# Editing a nanobody against a DUF1127 domain-containing protein

Our target is a DUF1127 domain-containing protein from Rhodobacterales, and the sequence we use may be just one domain of it. The site is mostly helical, with aliphatic side chains lying among polar and acidic ones.

Here is the target: MTTLVQTRARAVASLADSVVSFVRDLADASAKRAAYRDTVLQLRALGDRELDDLGVSRWDIETVARRSVYGA

And here is our starting binder, a nanobody of 119 residues: QVQLQESGGGLVQAGGSLRLSCAASGTTFSRGVLGWYRQAPGKQREWVAGIFFAGVTRYADFVKGRFTISRDNAKNTVFLQMNSLKPEDTAVYYCNRIHYGTEESEPPWGKGTQVTVSS

We number residues sequentially along each chain, without an antibody numbering scheme. All structures and binding effects here are computed, and only experiments could confirm them.

In the starting model, the binder's CDR1 loop meets target Asp38 and Gln42, CDR2 reaches target Leu54, Val64 and Ser68, and CDR3 lies against target Ala45 and Leu46. Each candidate carries one edit, chosen by a script, and we compare it with the parent sequence, meaning the best design so far.

## p.Val33Gln

We begin in CDR1, where the binder's Val33 rests against target Gln42 and Leu54 and makes a backbone hydrogen bond to Gln42. The edit puts in a longer, polar glutamine.

This candidate is a poorer predicted binder. It has no reliable pose, so we can only infer that an amide is unwelcome in a partly hydrophobic spot.

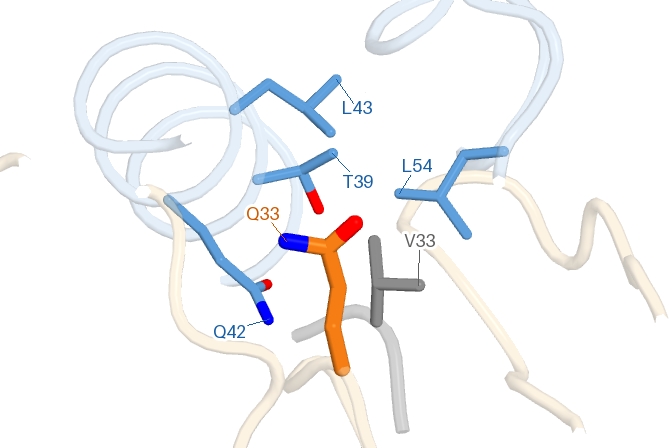
Here p.Val33Gln is laid onto the parent pose beside target Thr39, Gln42, Leu43 and Leu54, with the old side chain gray, the new one orange and target residues blue. These views use one predicted model apiece and draw its polar contacts as dashes; the text goes by what most predictions agree on, which may be fewer bonds.

## p.Val33Ile

Now the same valine, against target Gln42 and Leu54, becomes isoleucine, one carbon larger.

The edit is predicted to be beneficial, and we carry it forward. Ile33 keeps both interactions with Gln42 and touches target Leu43 in place of Leu54. Binder Phe52 gains target Thr39 and Leu43, and binder Arg31 gains a backbone hydrogen bond to Gln42. In exchange, binder Phe53 leaves target Val69, and binder Ala54 and Ile98 lose their backbone hydrogen bonds. Better hydrophobic packing around Leu43 probably outweighs those losses.

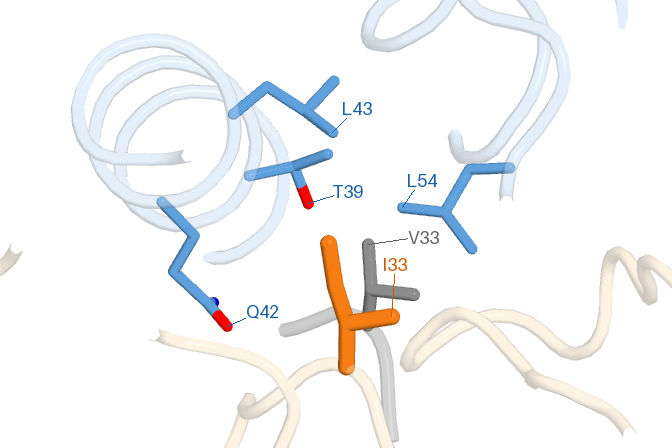
We see p.Val33Ile with target Thr39, Gln42, Leu43 and Leu54.

## p.Arg31Leu

Nearby, the binder's Arg31 lies along target Ala34, Ala35 and Asp38, with a salt bridge to Asp38 and that backbone bond to Gln42. It becomes leucine, which is hydrophobic and uncharged.

The candidate is predicted to bind far more weakly, and no dependable pose emerges. Leucine might suit the alanines, but presumably offers nothing to the acidic Asp38.

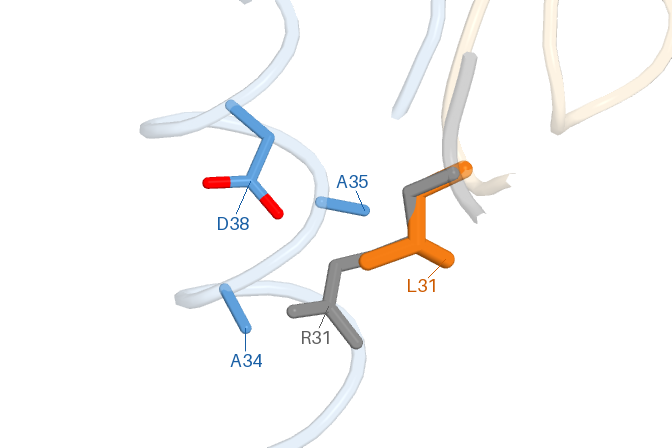
The edit p.Arg31Leu appears beside target Ala34, Ala35 and Asp38.

## p.Phe52Thr

Over in CDR2, the binder's Phe52 spans target Thr39, Leu43, Val64 and Ser68. This candidate has a small, polar threonine there.

The change is predicted to be strongly deleterious. We have no trustworthy pose, but threonine is probably too short to cover the surface that the ring bridges.

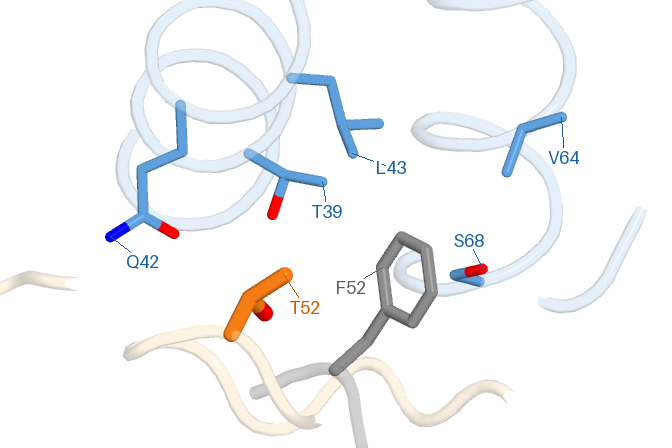
Target Thr39, Gln42, Leu43, Val64 and Ser68 are drawn around p.Phe52Thr.

## p.Arg58Leu

Also in CDR2, the binder's Arg58 leans on target Leu54 and hydrogen-bonds to its backbone. Here leucine takes its place.

We get a much poorer predicted binder, which cannot be placed with confidence. A leucine side chain cannot donate a hydrogen bond and has less reach, and either loss may matter.

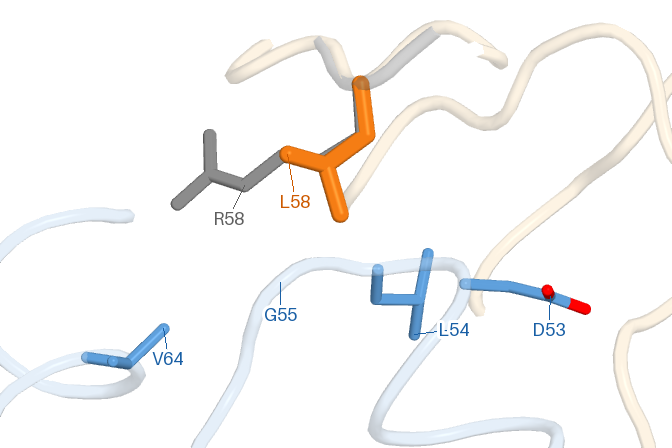
Laid onto the parent pose, p.Arg58Leu is shown with target Asp53, Leu54, Gly55 and Val64.

## p.Arg31Val

Back in CDR1, binder Arg31, which covers target Ala34 and Ala35 and pairs with Asp38, becomes a compact, branched valine.

Binding is predicted to be far weaker, and the pose is uncertain. The likely reason is that valine supplies neither the charge for Asp38 nor much surface for the alanines.

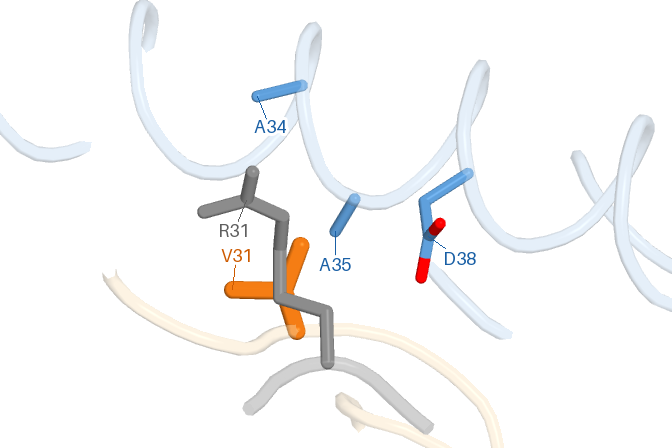
This view shows p.Arg31Val with target Ala34, Ala35 and Asp38.

## p.Arg31Phe

What about an aromatic ring? Phenylalanine now replaces the same arginine alongside target Ala34, Ala35 and Asp38.

This edit is predicted to be deleterious. Phe31 still contacts both alanines, but loses the interactions with Asp38 and Gln42, while binder Phe52 loses target Leu43. Binder Arg97 picks up a salt bridge to Asp38. That bridge and the broad ring may explain why the penalty is smaller than with leucine or valine.

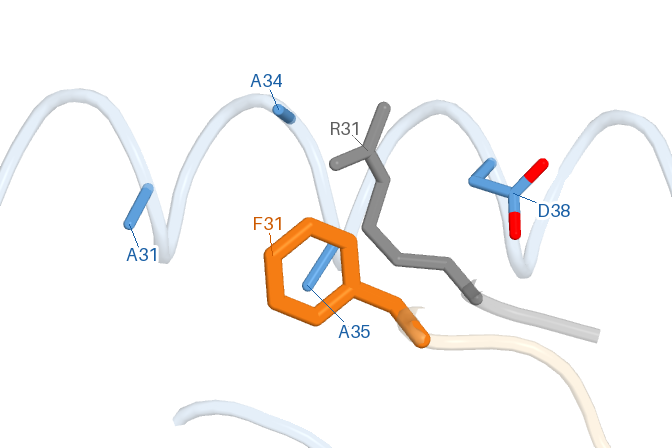
Here is p.Arg31Phe beside target Ala31, Ala34, Ala35 and Asp38.

## p.Arg58Met

Next, binder Arg58, with its packing and hydrogen bond at target Leu54, becomes methionine, which is long, flexible and neutral.

The candidate is predicted to bind more weakly. The pose shifts, and Met58 settles against target Val64. New contacts appear, including binder Ile33 with target Leu46, but Ile33 loses its bond to Gln42 and binder Arg31 loses its salt bridge. This suggests that the arginine's hold on Leu54 helps position the whole nanobody.

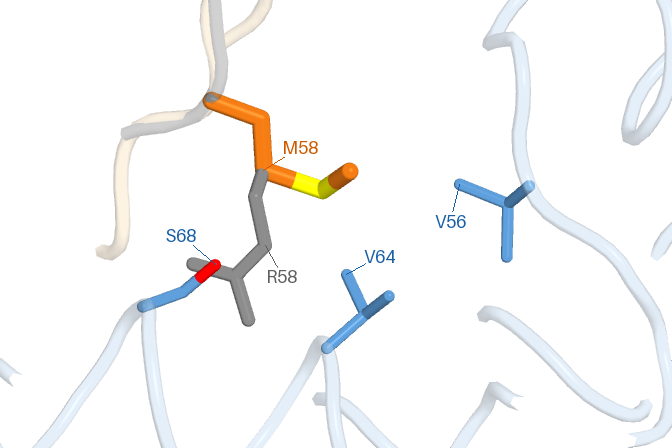
With the parent binder laid onto the new pose, p.Arg58Met appears near target Val56, Val64 and Ser68.

## p.Arg31Asp

This edit reverses a charge, as binder Arg31, the salt-bridge partner of target Asp38, becomes aspartate.

The result is a far poorer predicted binder with no convincing pose. We can reasonably suspect repulsion between the two carboxylates, along with lost packing on the target's alanines.

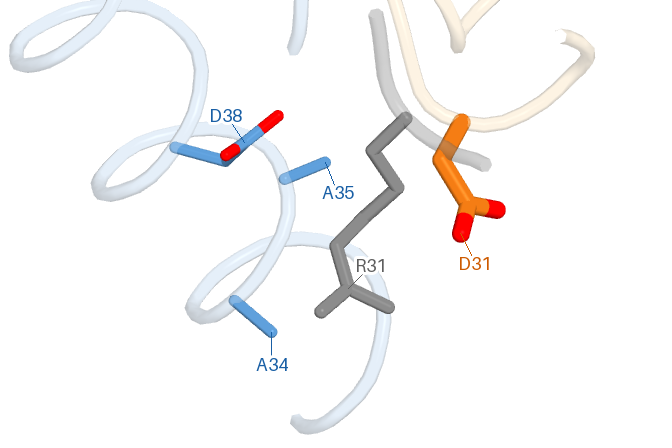
Target Ala34, Ala35 and Asp38 accompany p.Arg31Asp.

## p.Tyr100Pro

Let us turn to CDR3, where the binder's Tyr100 rests on target Glu50 in the parent sequence. It becomes proline.

This candidate is predicted to bind more tightly, and it becomes the parent sequence. Pro100 sits against target Leu46. Binder Ile33 gains target Thr39, binder Phe53 regains target Val69, and binder Ala54 recovers its backbone bond with target Ser68. Proline may help by stiffening the loop and offering a nonpolar ring to the leucine. Notice that binder Arg31 loses its salt bridge, its bond to Gln42 and its contact with Ala35, so those particular interactions can be traded away.

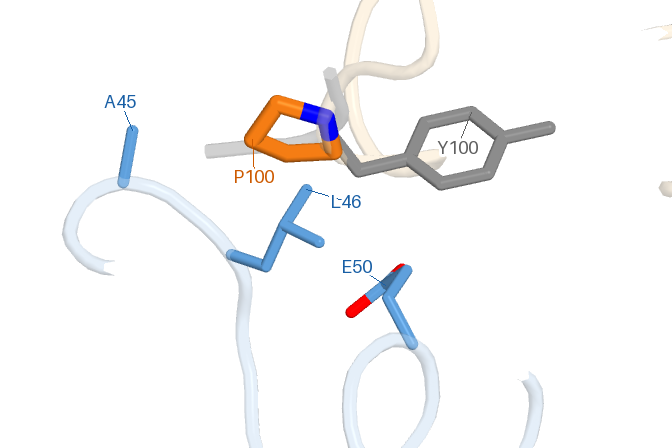
We see p.Tyr100Pro with target Ala45, Leu46 and Glu50.

## p.His99Val

Next door, the binder's His99 only grazes target Leu46 and Glu50. The edit makes it valine.

The effect is predicted to be strongly deleterious, leaving no reliable pose. Such light contacts do not explain this, though histidine may support the shape of CDR3.

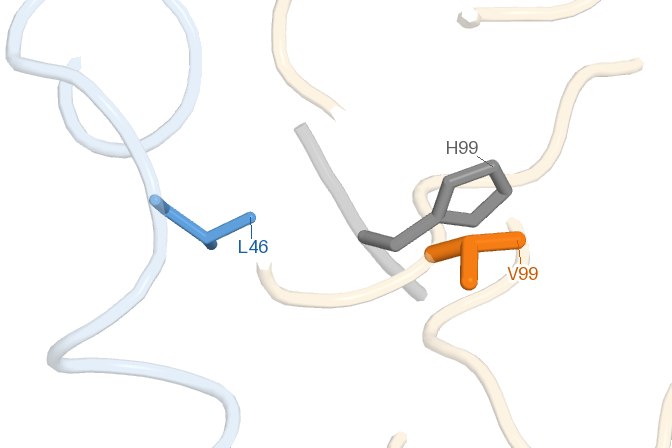
The edit p.His99Val is drawn with target Leu46.

## p.Arg58Ile

We return to binder Arg58, still bonded to the backbone of target Leu54, and substitute a branched, hydrophobic isoleucine.

This candidate is predicted to bind much more weakly, and its placement is unresolved. As with leucine, hydrophobic bulk apparently cannot replace a long hydrogen-bond donor.

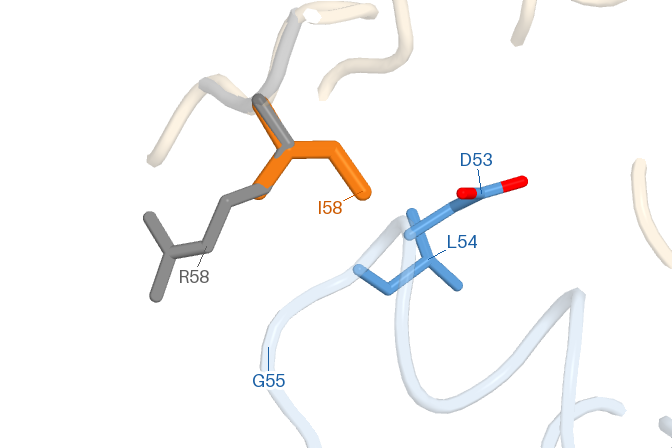
Overlaid on the parent pose, p.Arg58Ile sits by target Asp53, Leu54 and Gly55.

## p.Arg97Ala

In the current parent sequence, Arg97 of the binder's CDR3 forms a salt bridge with target Asp38 and presses against Gln42. The edit trims it to alanine.

That gives a much poorer predicted binder. Ala97 hardly reaches Gln42, and binder Arg31 loses contact with Asp38, although binder Phe52 gains target Thr39. With Arg31 already unpaired, the edit probably leaves Asp38 without a positive partner.

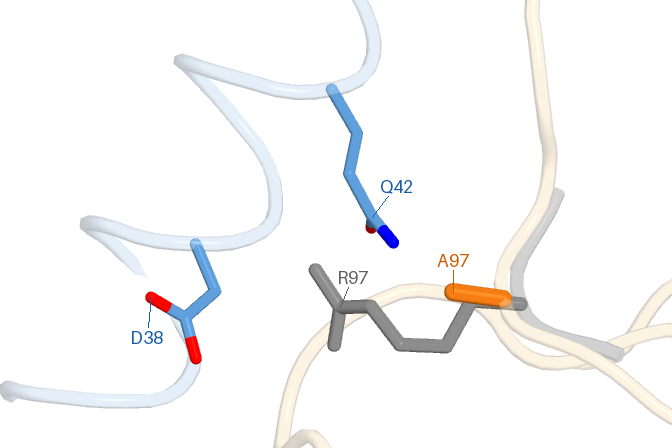
Here is p.Arg97Ala with target Asp38 and Gln42.

## p.Arg58Asp

Now a short, acidic aspartate replaces binder Arg58 at its contact with target Leu54.

The edit is predicted to be highly deleterious, and no credible pose results. Aspartate cannot donate the side-chain hydrogen bond, and nearby target Asp53 may also repel it.

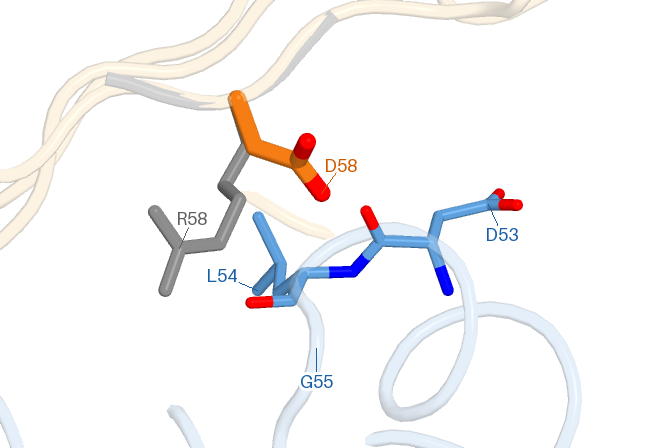
Target Asp53, Leu54 and Gly55 are shown with p.Arg58Asp laid onto the parent pose.

## p.Arg97Asn

Binder Arg97, which pairs with target Asp38 and touches Gln42, this time becomes asparagine, neutral but able to hydrogen-bond.

The candidate is predicted to bind far more weakly. Asn97 makes only glancing contact with Gln42, and the salt bridge is gone. Binder Arg31 gains target Ala35 and binder Phe52 gains target Thr39, without making up the difference. Together with alanine, this suggests a need for length and positive charge.

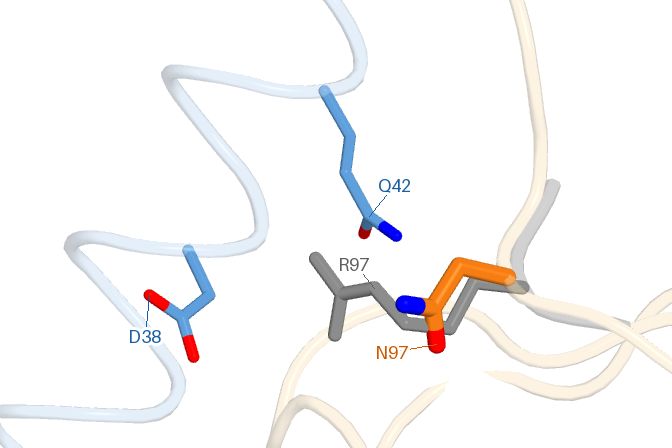
This view shows p.Arg97Asn beside target Asp38 and Gln42.

## p.Gly32Arg

In CDR1, the binder's Gly32 lightly brushes target Asp38, Thr39 and Gln42. It becomes a large, positively charged arginine.

This is a better predicted binder, and we keep the edit. Arg32 itself scarcely meets Gln42, but binder Arg31 recovers its salt bridge to Asp38 and its backbone bond to Gln42. Target Thr39 passes from binder Ile33 to Phe52, while binder Phe53 loses target Val69 and binder Ala54 loses its bond to target Ser68. The benefit seems indirect, perhaps from a less flexible loop or more positive charge near an acidic site.

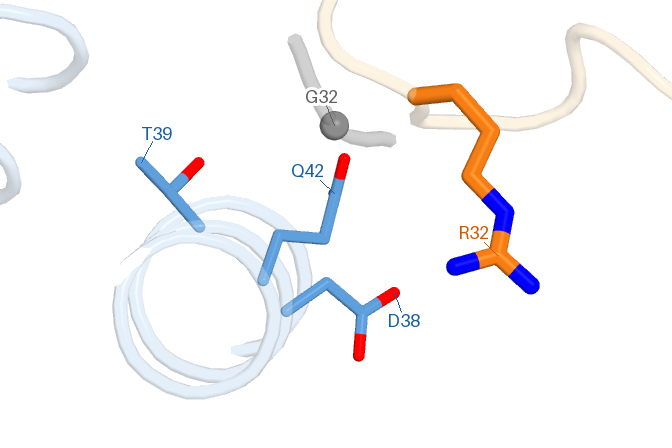
We see p.Gly32Arg with target Asp38, Thr39 and Gln42.

## p.Gly101Arg

In CDR3, the binder's Gly101 makes a backbone hydrogen bond to target Glu50. It too becomes arginine.

The edit is predicted to be about neutral, so the parent sequence stays as it is. The backbone bond survives and binder Arg32 gains a hydrogen bond to target Gln42, but Arg101 comes close to the like charge of target Arg49. The gain and the repulsion may cancel.

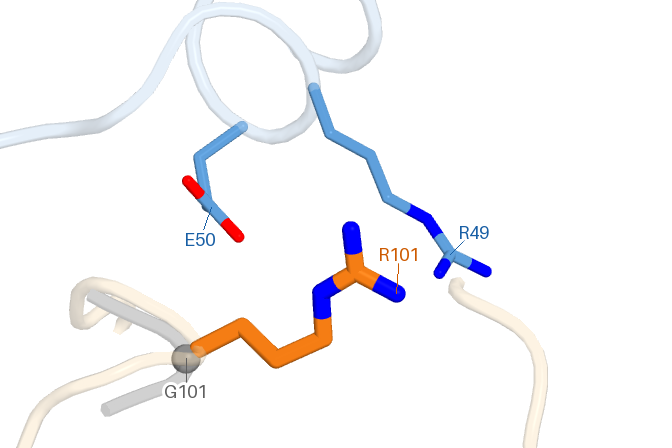
The edit p.Gly101Arg appears with target Arg49 and Glu50.

## p.Val33Ile, p.Tyr100Pro and p.Gly32Arg together

The best design carries these three edits: QVQLQESGGGLVQAGGSLRLSCAASGTTFSRRILGWYRQAPGKQREWVAGIFFAGVTRYADFVKGRFTISRDNAKNTVFLQMNSLKPEDTAVYYCNRIHPGTEESEPPWGKGTQVTVSS

It is a far better predicted binder than the starting nanobody, though confidence in its modelled interface is moderate.

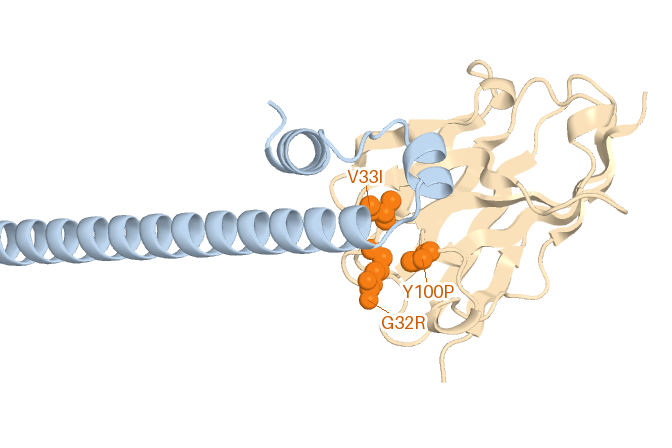
The whole complex shows the target in pale blue and the binder in pale orange, with the side chains from p.Gly32Arg, p.Val33Ile and p.Tyr100Pro as orange spheres.

So what does this target want? At the hydrophobic center, the predictions favor isoleucine at binder position 33, against target Gln42 and Leu43, and the large ring of binder Phe52, reaching from target Thr39 and Leu43 to Val64 and Ser68. Target Leu46 takes the nonpolar binder residues Ile98 and Pro100, while the backbone of binder Gly101 bonds to target Glu50.

Around that center, the predictions favor arginine at binder position 31 for target Asp38, and at 58 for the backbone of target Leu54. They also favor binder Arg32, Arg97 and His99, although none is among the main contacts of the final model, so light contact does not mean a position is free to change.

The edits to avoid, on these predictions, are polar replacements like those tried at 33 and 52, hydrophobic or acidic ones at 31 and 58, and short neutral ones at 97. Extra positive charge depends on its setting, and at binder position 101, beside target Arg49, it brings no predicted gain.